# Shaping a nanobody against nodulation protein L

This site on bacterial nodulation protein L poses a problem of mixed chemistry. Nonpolar side chains lie among histidines, threonines and charged groups, so a binder must cover greasy surface without stranding polar atoms away from water.

Target sequence: MKTNYQRFLDGEYCNRLDPEVLEMMVQTKRLLARFNATDIADGEIRADILRQMLGSIGKHSNININFTCQCGKHIFIGEKTIVNMNCTFLDENIIHIGNQVLIAPNVQLYTATHPILPQERFIGDWDENSGELFFRTRALPITIGDCAWIGGGAIILPGVTIGENAVIGAGSVVTHSIPANCVAVGNPCRVIRKLK

Starting nanobody sequence: QVQLQESGGGLVQAGGSLRLSCAASGSTFSFYLMGWYRQAPGKQRELVAAIYISGIANYANSVKGRFTISRDNAANTVYLQMNSLKPEDTAVYYCNVKQYVSADERYDYWGQGTQVTVSS

Predicted starting complex, target first:
């Protein structure tokens, strides 16, 4: 039988925050406070914090300050990947970023979403003493393939896969998966050119 | 068109081992979740093991400690190492892969199944 945590990772709606997820988030917020208080000379300290906070991070990869995320442990980053400043990874579900990816400043990766209809989004007879949230959330994974380049200010929505070598134009809102070997731009983001 | 090629089934004596593999082809997108289900005669199909693209794995209680799931993301291939096999592990084993295209589009693909028979 699946746990509530397993059901959530499988993309089911939930209004409960499991204790193990809450502990993960608390530890990550503490690590983020330290990480974002570093300066440019603190490279080894930053690398050490990232190894403690993230699910994995490969060699020669880095994240610039200021950075924020929810769980940390749901973020998996390959080697030679750079995440530039002021990025937000809402990793309620898995964010998997490959090798040799460049993520420009102010990129937002959102795995979490809510029902569009208010009567599905909110709990009708919510008991304030239940210890449960008064709204439903689900989270769907985001995957960024090897050698992708994500332009500054792009927003990537839940359940999106960015194919290998893809280039996402600055300021794009990516609502659907983008194939490998293309350039895509806009809101909603659309392929405008194939590479080669 | 996604195609799944399963292999590794067969007949084995109790206590023996088998390794199943399933290679997925025909998609431009990664598979978020890959796994194995099984169905014995007269029973419902049940999850055996599943593995996320990150490497996080889940197992049915009946196989924990005996079976190990793994995946090769570059090859889009999932493996199931089955050790200490018991007659009750006899079933058709189905590969399953899942991918997301958007928040509202998730696709499941199933293999045709491979027979595993464990003799006493």
């Amino acid at each position: 039988m699946k746990t509530n945590y397993q059901r959530f990772l499988d993309g089911e709606y939930c209004n409960r925050l499991d204790p193990e997820v809450l502990e993960m988030m608390v530890q990550t917020k503490r690590l983020l406070a330290r990480f974002n208080a570093t300066d440019i000379a603190d490279g080894e300290i930053r690398a050490d914090i990232l190894r403690q906070m993230l699910g994995s991070i490969g060699k020669h990869s880095n994240i610039n300050i200021n950075f924020t995320c929810q769980c940390g442990k749901h973020i998996f980053i390959g080697e030679k990947t750079i995440v530039n400043m002021n990025c937000t990874f809402l990793d309620e579900n898995i964010i998997h970023i490959g090798n040799q990816v460049l993520i420009a400043p102010n990129v937002q990766l959102y795995t979490a979403t809510h029902p569009i209809l208010p009567q599905e989004r909110f709990i009708g007879d919510w008991d304030e003493n239940s210890g449960e949230l008064f709204f439903r959330t689900r989270a769907l994974p985001i995957t960024i393939g090897d050698c992708a380049w994500i332009g500054g200010g792009a927003i990537i929505l839940p359940g999106v896969t960015i194919g290998e070598n893809a280039v996402i134009g600055a300021g794009s809102v990516v609502t659907h998966s983008i194939p490998a070997n293309c350039v895509a731009v806009g809101n909603p983001c659309r392929v405008i050119r194939k590479l080669k | 068109q996604v195609q799944l090629q399963e292999s590794g089934g067969g007949l084995v004596q109790a206590g023996g081992s088998l390794r199943l593999s399933c290679a997925a082809s025909g998609s431009t997108f990664s598979f978020y979740l890959m796994g194995w289900y099984r169905q014995a005669p007269g029973k419902q199909r049940e999850l055996v093991a599943a593995i996320y693209i990150s490497g996080i794995a889940n197992y049915a209680n009946s196989v924990k400690g005996r079976f190990t799931i793994s995946r090769d993301n570059a090859a889009n291939t999932v493996y199931l190492q089955m050790n200490s096999l018991k007659p009750e592990d006899t079933a058709v084993y189905y590969c399953n892969v899942k991918q997301y295209v958007s928040a509202d589009e998730r696709y499941d693909y199933w293999g045709q199944g491979t027979q595993v028979t464990v003799s006493s």

All structures and binding effects here are inferred by computation, not observed in experiments. Numbering runs sequentially along each chain, without an antibody scheme.

At the start, the nanobody's CDR1 loop lies near target P141, T161 and S177. CDR2 faces target L9, F76, I94 and H96, while CDR3 reaches target loops around R138, P158 and H176. Every swap is in the nanobody, and each variant is built from and compared with the incumbent, the best design so far.

## 1. S30Y

What does S30Y do in CDR1?

Result: Predicted binding is about the same. Serine only grazes target T143 and T161, whereas tyrosine rests against T143, a contact that brings no evident gain. The starting design remains the incumbent.

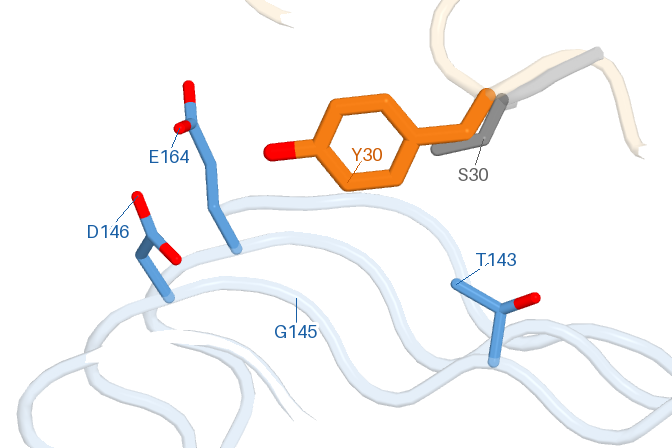
S30Y near target T143, G145, D146 and E164, with the old side chain gray, the new one orange and target residues blue. Here and below, any dashes link polar atoms that lie close in one sampled model; some don't hold up in repeat predictions, and the text doesn't count them.

## 2. I53L

Does I53L, an exchange of isomers in CDR2, matter?

Result: Computed binding goes down. Isoleucine lies against target H96, but the leucine variant cannot be placed reliably. The two are equal in size, so side-chain shape may be responsible.

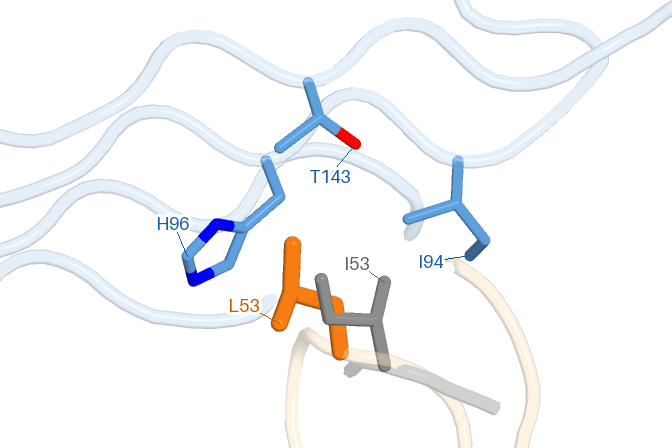
I53L beside target I94, H96 and T143.

## 3. Y100F/S102G

How does CDR3 respond to losing two hydroxyls through Y100F/S102G?

Result: Computed binding holds roughly level, and the incumbent stays. Phenylalanine keeps tyrosine's contacts with target L140, P141 and G159, suggesting that the ring suffices here. Glycine trades serine's contact with target H176 for a backbone hydrogen bond to target G159.

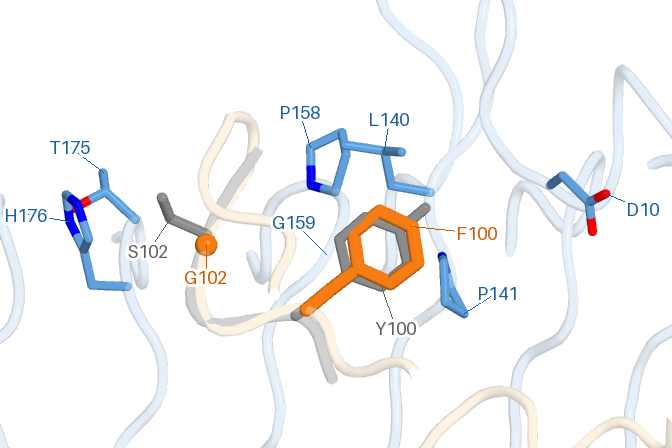
Y100F/S102G among target L140, P141, G159 and H176.

## 4. Y52L/D104S

What follows from Y52L/D104S, which spans CDR2 and CDR3?

Result: Predicted binding is weaker. In the incumbent, Y52 touches target L9 and I94 and hydrogen-bonds to target D10, while D104 forms a salt bridge with target R138. The variant has no dependable pose. Leucine lacks the hydroxyl and serine the charge, so either swap could be costly.

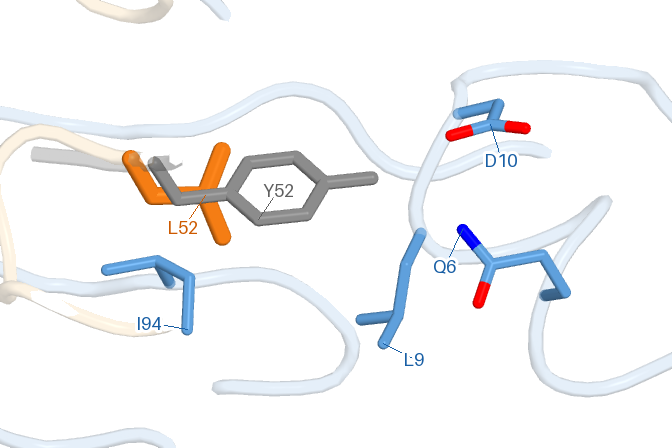
Y52L with target Q6, L9, D10 and I94.

## 5. I53F

How does the starting design fare with the aromatic swap I53F?

Result: Computed binding goes down. Isoleucine leans on target H96, and the phenylalanine variant yields no trustworthy arrangement to compare. The ring may fit poorly in this design's surroundings.

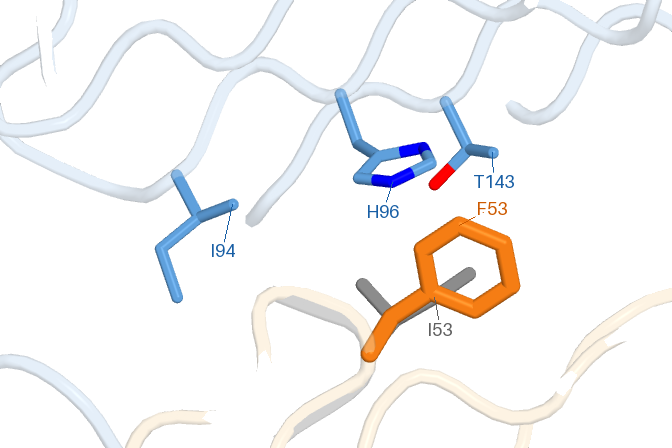
I53F near target I94, H96 and T143, with the variant laid onto the earlier design's pose.

## 6. I56V/S102H

What happens when I56V/S102H trims one side chain and enlarges another?

Result: Predicted binding is much weaker. Binder I56 only brushes target F76 and I94, and binder S102 sits against target H176. Histidine might crowd that loop, or valine might fall short of its neighbors, but the variant's placement is too uncertain to tell.

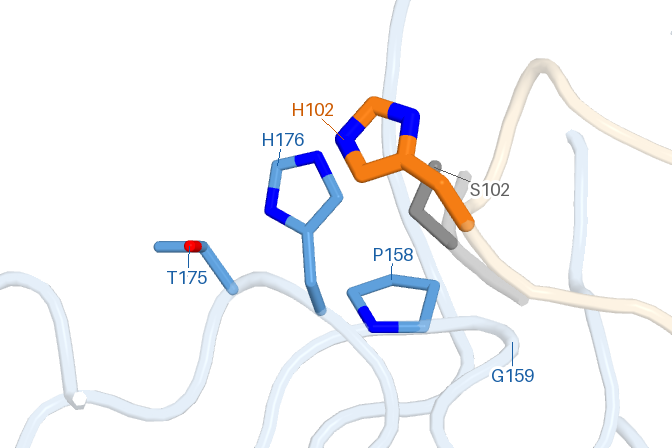
S102H beside target P158, G159, T175 and H176.

## 7. F29L/S54D

Where does F29L/S54D take the design?

Result: Computed binding goes down sharply. In the incumbent, F29 covers target T161, S177 and I178, and S54 meets target F76 and I94. No reliable pose emerges afterward. A charge beside nonpolar residues is a plausible penalty, though the lost ring could also contribute.

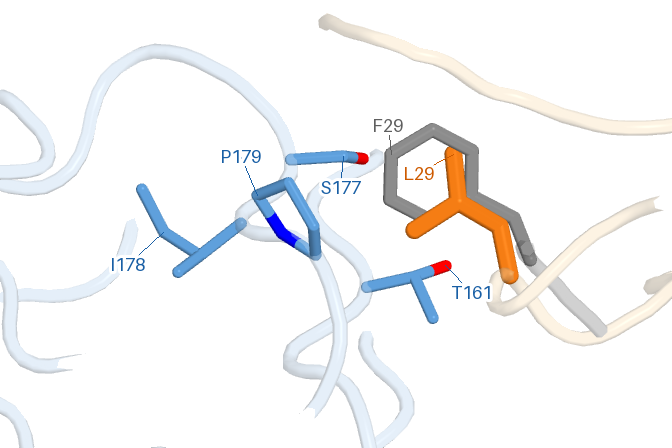
F29L with target T161, S177, I178 and P179.

## 8. A103E

What comes of adding an acid to CDR3 with A103E?

Result: Computed binding goes up, and this variant becomes the incumbent. Alanine hydrogen-bonds through its backbone to target R138 and P158. Glutamate preserves those bonds, reaches target T113 and L140, and hydrogen-bonds to T113. Its methylene groups probably cover extra surface while its carboxylate finds a polar partner.

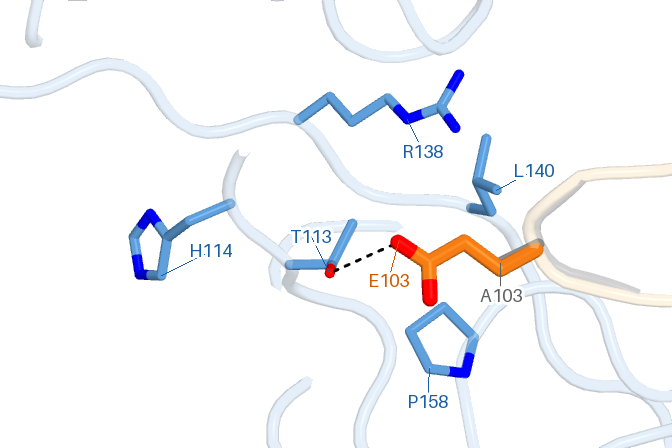
A103E among target T113, H114, R138, L140 and P158.

## 9. S54V/I56W

How does CDR2 respond to the added bulk of S54V/I56W?

Result: Predicted binding is stronger, and both swaps join A103E in the incumbent. Valine retains serine's contacts with target F76 and I94 and adds target H96. Where isoleucine only skims the surface, tryptophan settles against target L9, H74, F76 and I94. Fuller burial of this largely nonpolar patch is the likely benefit, though neither swap can be credited alone.

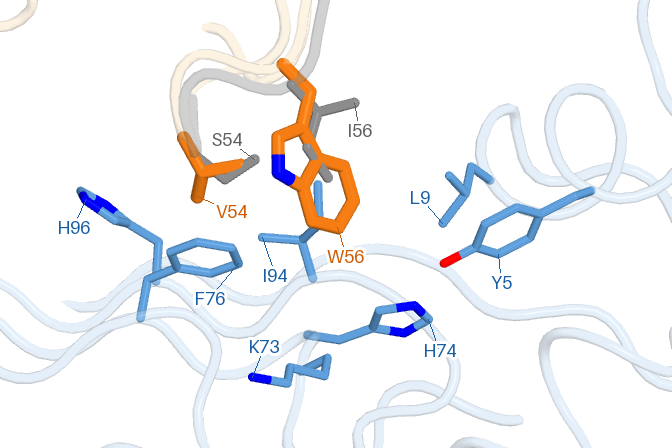
S54V/I56W with target L9, H74, F76, I94 and H96.

## 10. S30V/S102G

What is the effect of replacing two serines through S30V/S102G?

Result: Predicted binding is far weaker. Position 30 exchanges faint contacts with target T143 and T161 for a faint one with H96. Position 102 leaves target H176 and merely grazes P141 and G159. The nanobody shifts, gaining some CDR2 contacts but pulling its F29 off target T161, S177 and I178, which may explain part of the loss.

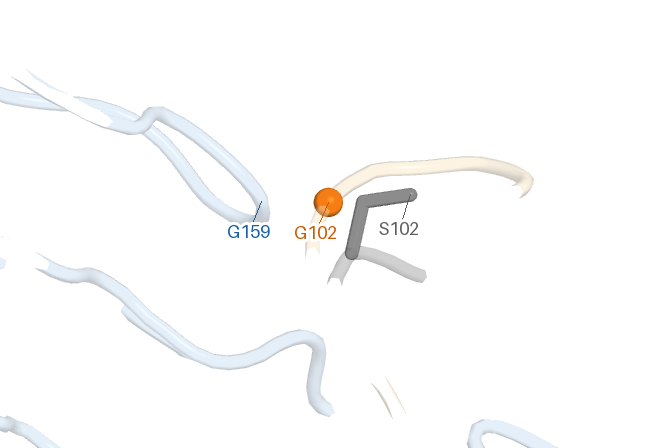
S102G near target G159, with the old binder laid onto the new pose.

## 11. I53V/V54I

Does moving a carbon between neighbors, as in I53V/V54I, make a difference?

Result: Computed binding goes down steeply. Isoleucine at 54 meets target F76, I94 and H96 just as valine does, but the shortened residue 53 scarcely reaches target H96. That loosened contact is a possible cause, although crowding at 54 cannot be excluded.

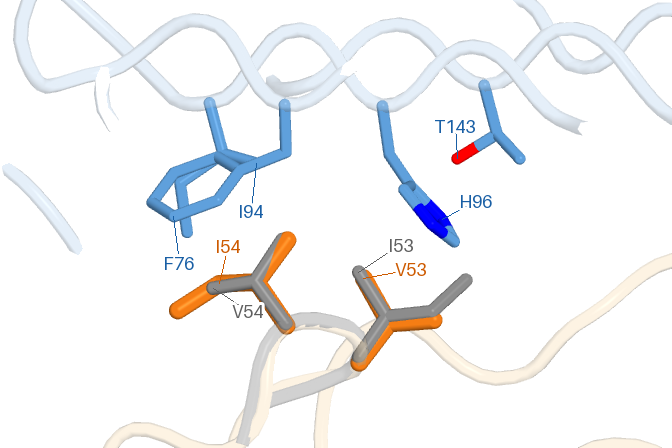
I53V/V54I beside target F76, I94, H96 and T143.

## 12. S30V

What does S30V do by itself?

Result: Predicted binding is weaker. Serine's light touch on target T143 and T161 gives way to no lasting contact, a change too small to explain much. The drop is milder than in variant 10, suggesting that S102G adds to the damage there.

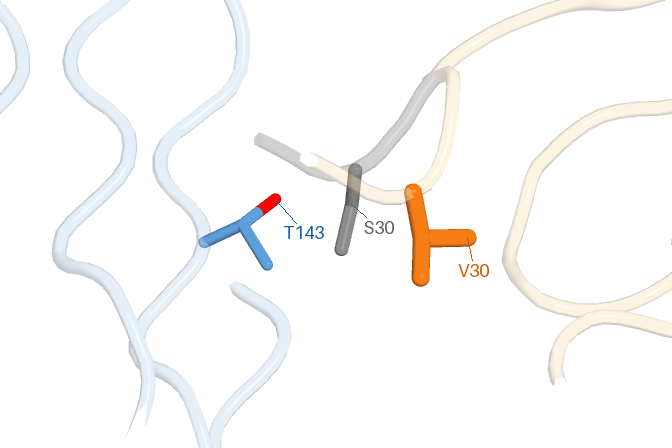
S30V near target T143.

## 13. S30N/Y52F

How does S30N/Y52F compare with the incumbent?

Result: Computed binding goes down. Asparagine loses serine's glancing contacts with target T143 and T161. Phenylalanine stays against target L9 and I94 but cannot make tyrosine's hydrogen bond to target D10. The missing bond is a reasonable explanation, though position 30 may share the blame.

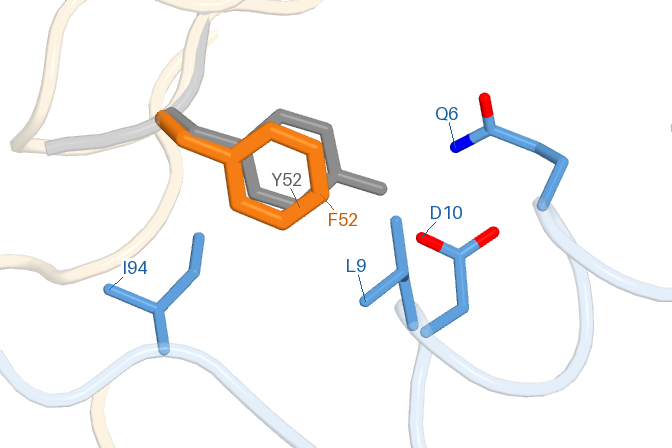
Y52F with target Q6, L9, D10 and I94.

## 14. I53Q/Y100M

What happens with the flexible side chains of I53Q/Y100M?

Result: Predicted binding is much weaker. Glutamine gives up isoleucine's contact with target H96 for a hydrogen bond to target T143. Methionine still meets target L140, P141 and G159, but lacks the bond that this incumbent's Y100 makes to the backbone of target D10. The new polar contact apparently fails to repay these losses.

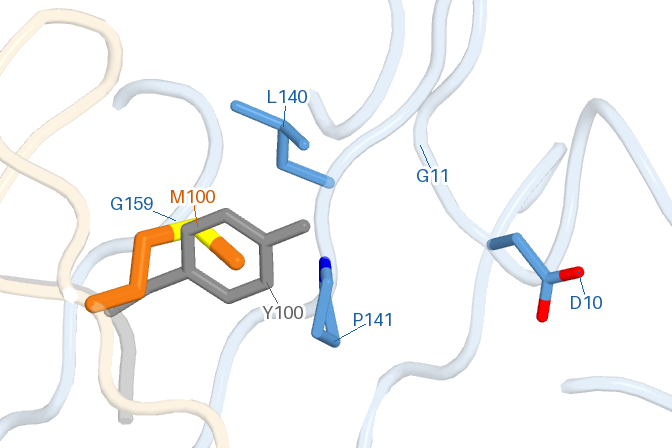
Y100M among target D10, G11, L140, P141 and G159.

## 15. F31D/I53F

What follows when F31D/I53F removes a ring from CDR1 and adds one to CDR2?

Result: Computed binding goes up, and both swaps enter the incumbent. Binder F31 has no persistent partner, whereas aspartate rests against target T143. Phenylalanine at 53 keeps the contact with target H96. The nanobody also moves: its L33 and A50 meet target L9, its Y37 hydrogen-bonds to target D10, and its F29 leaves target T161, S177 and I178.

Since I53F alone loses in variant 5, its effect may depend on F31D or the swaps adopted since. It could also be a cost that F31D outweighs.

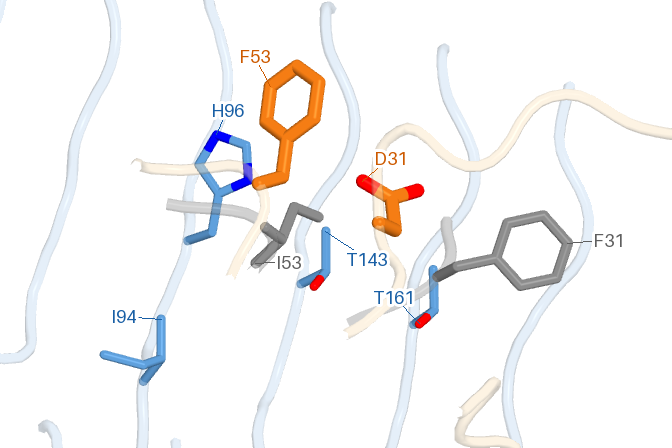
F31D/I53F with target I94, H96, T143 and T161.

## 16. W56V/S102G

How does the design fare with the smaller residues of W56V/S102G?

Result: Predicted binding is weaker. Valine touches target F76 and I94 but lacks tryptophan's reach to target Y5. Glycine trades target H176 for a backbone bond to target G159. Despite new contacts with target N93 and I94, binder L33, A50 and Y52 all lose target L9. Reduced coverage of that helix may account for the decline.

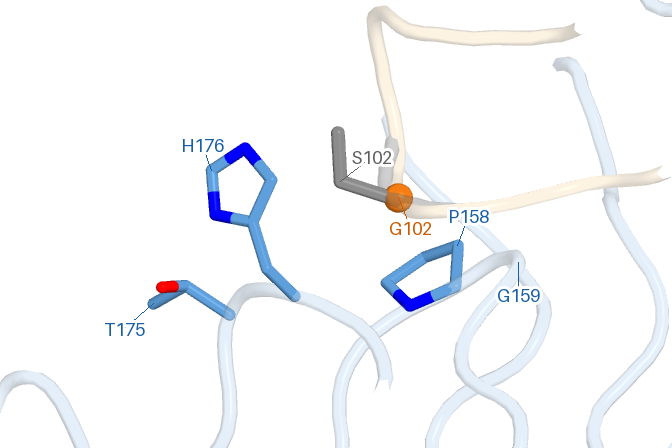
S102G beside target P158, G159, T175 and H176.

## 17. S30V

What does S30V do now that its neighbor is D31?

Result: Computed binding goes down sharply. Serine makes no stable contact here, while valine lies against target T143. Binder D31 loses that same threonine, and other contacts rearrange around target L9, H74 and P141. Valine may be displacing a more useful interaction.

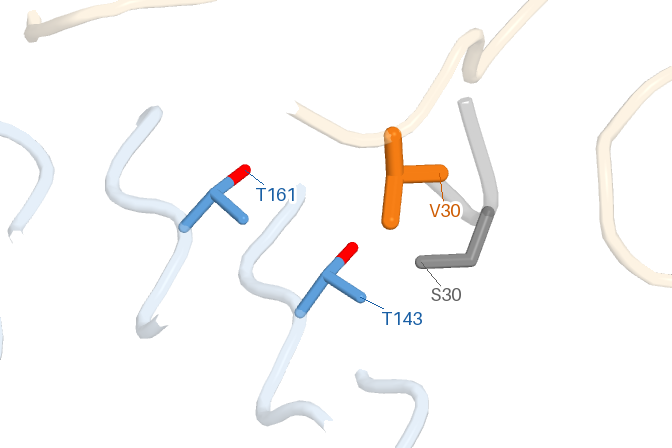
S30V near target T143 and T161, with the old binder laid onto the new pose.

## 18. S30V/S102G

How does S30V/S102G behave in the present incumbent?

Result: Predicted binding is far weaker. Valine gains target T143, and glycine exchanges target H176 for the backbone bond to G159. The pose changes, bringing new contacts for binder F29 and Y32 but separating binder D31, L33 and Y37 from target T143, L9 and D10, respectively. S30V alone causes a large loss, and S102G does not rescue it.

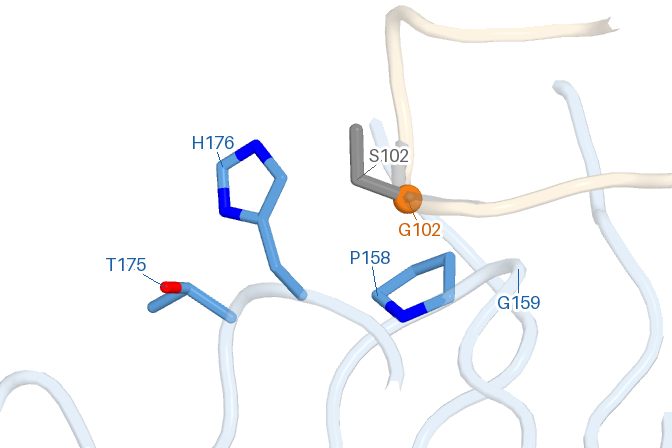
S102G with target P158, G159, T175 and H176.

## The resulting design

The best design is variant 15, which carries F31D/I53F/S54V/I56W/A103E. Its predicted binding is far stronger than that of the starting nanobody, and its interface is modelled with moderate confidence.

Final sequence: QVQLQESGGGLVQAGGSLRLSCAASGSTFSDYLMGWYRQAPGKQRELVAAIYFVGWANYANSVKGRFTISRDNAANTVYLQMNSLKPEDTAVYYCNVKQYVSEDERYDYWGQGTQVTVSS

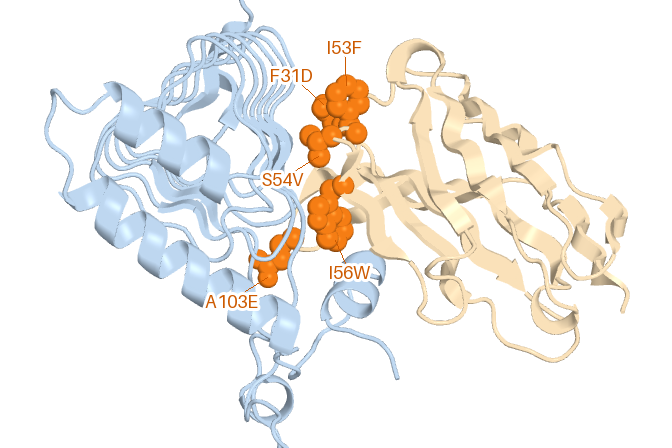
The whole final complex, with the target pale blue, the binder pale orange and side chains that differ from the start as orange spheres.

## What this target wants from a binder

In CDR2, the predictions favor broad nonpolar coverage. Binder F53, V54 and W56 together cover target Y5, F76, I94 and H96, although phenylalanine at 53 succeeds only alongside other swaps. Tyrosine at 52 supplies a ring against target L9, I94 and P141 and, in the final pose, a hydrogen bond to target N93. Nearby, binder L33, L47 and A50 gather around target L9, and binder Y37 bonds to target D10.

In CDR3, they favor acids with partners: glutamate at 103 for target T113, the only gain traced to a single swap, and aspartate at 104 for target R138. An aromatic ring at 100 suits target L140 and P141, and serine remains the safest choice at 102. In CDR1, the preferred design keeps serine at 30 and lets aspartate at 31 meet target T143.

The predictions argue most directly against valine at 30 and, in the starting design, leucine at 53. Paired swaps also cast doubt on valine or glutamine at 53, aspartate at 54, valine at 56, histidine at 102 and removal of the hydroxyl at 52. A new contact is best judged by what the rest of the modelled interface gives up to make it.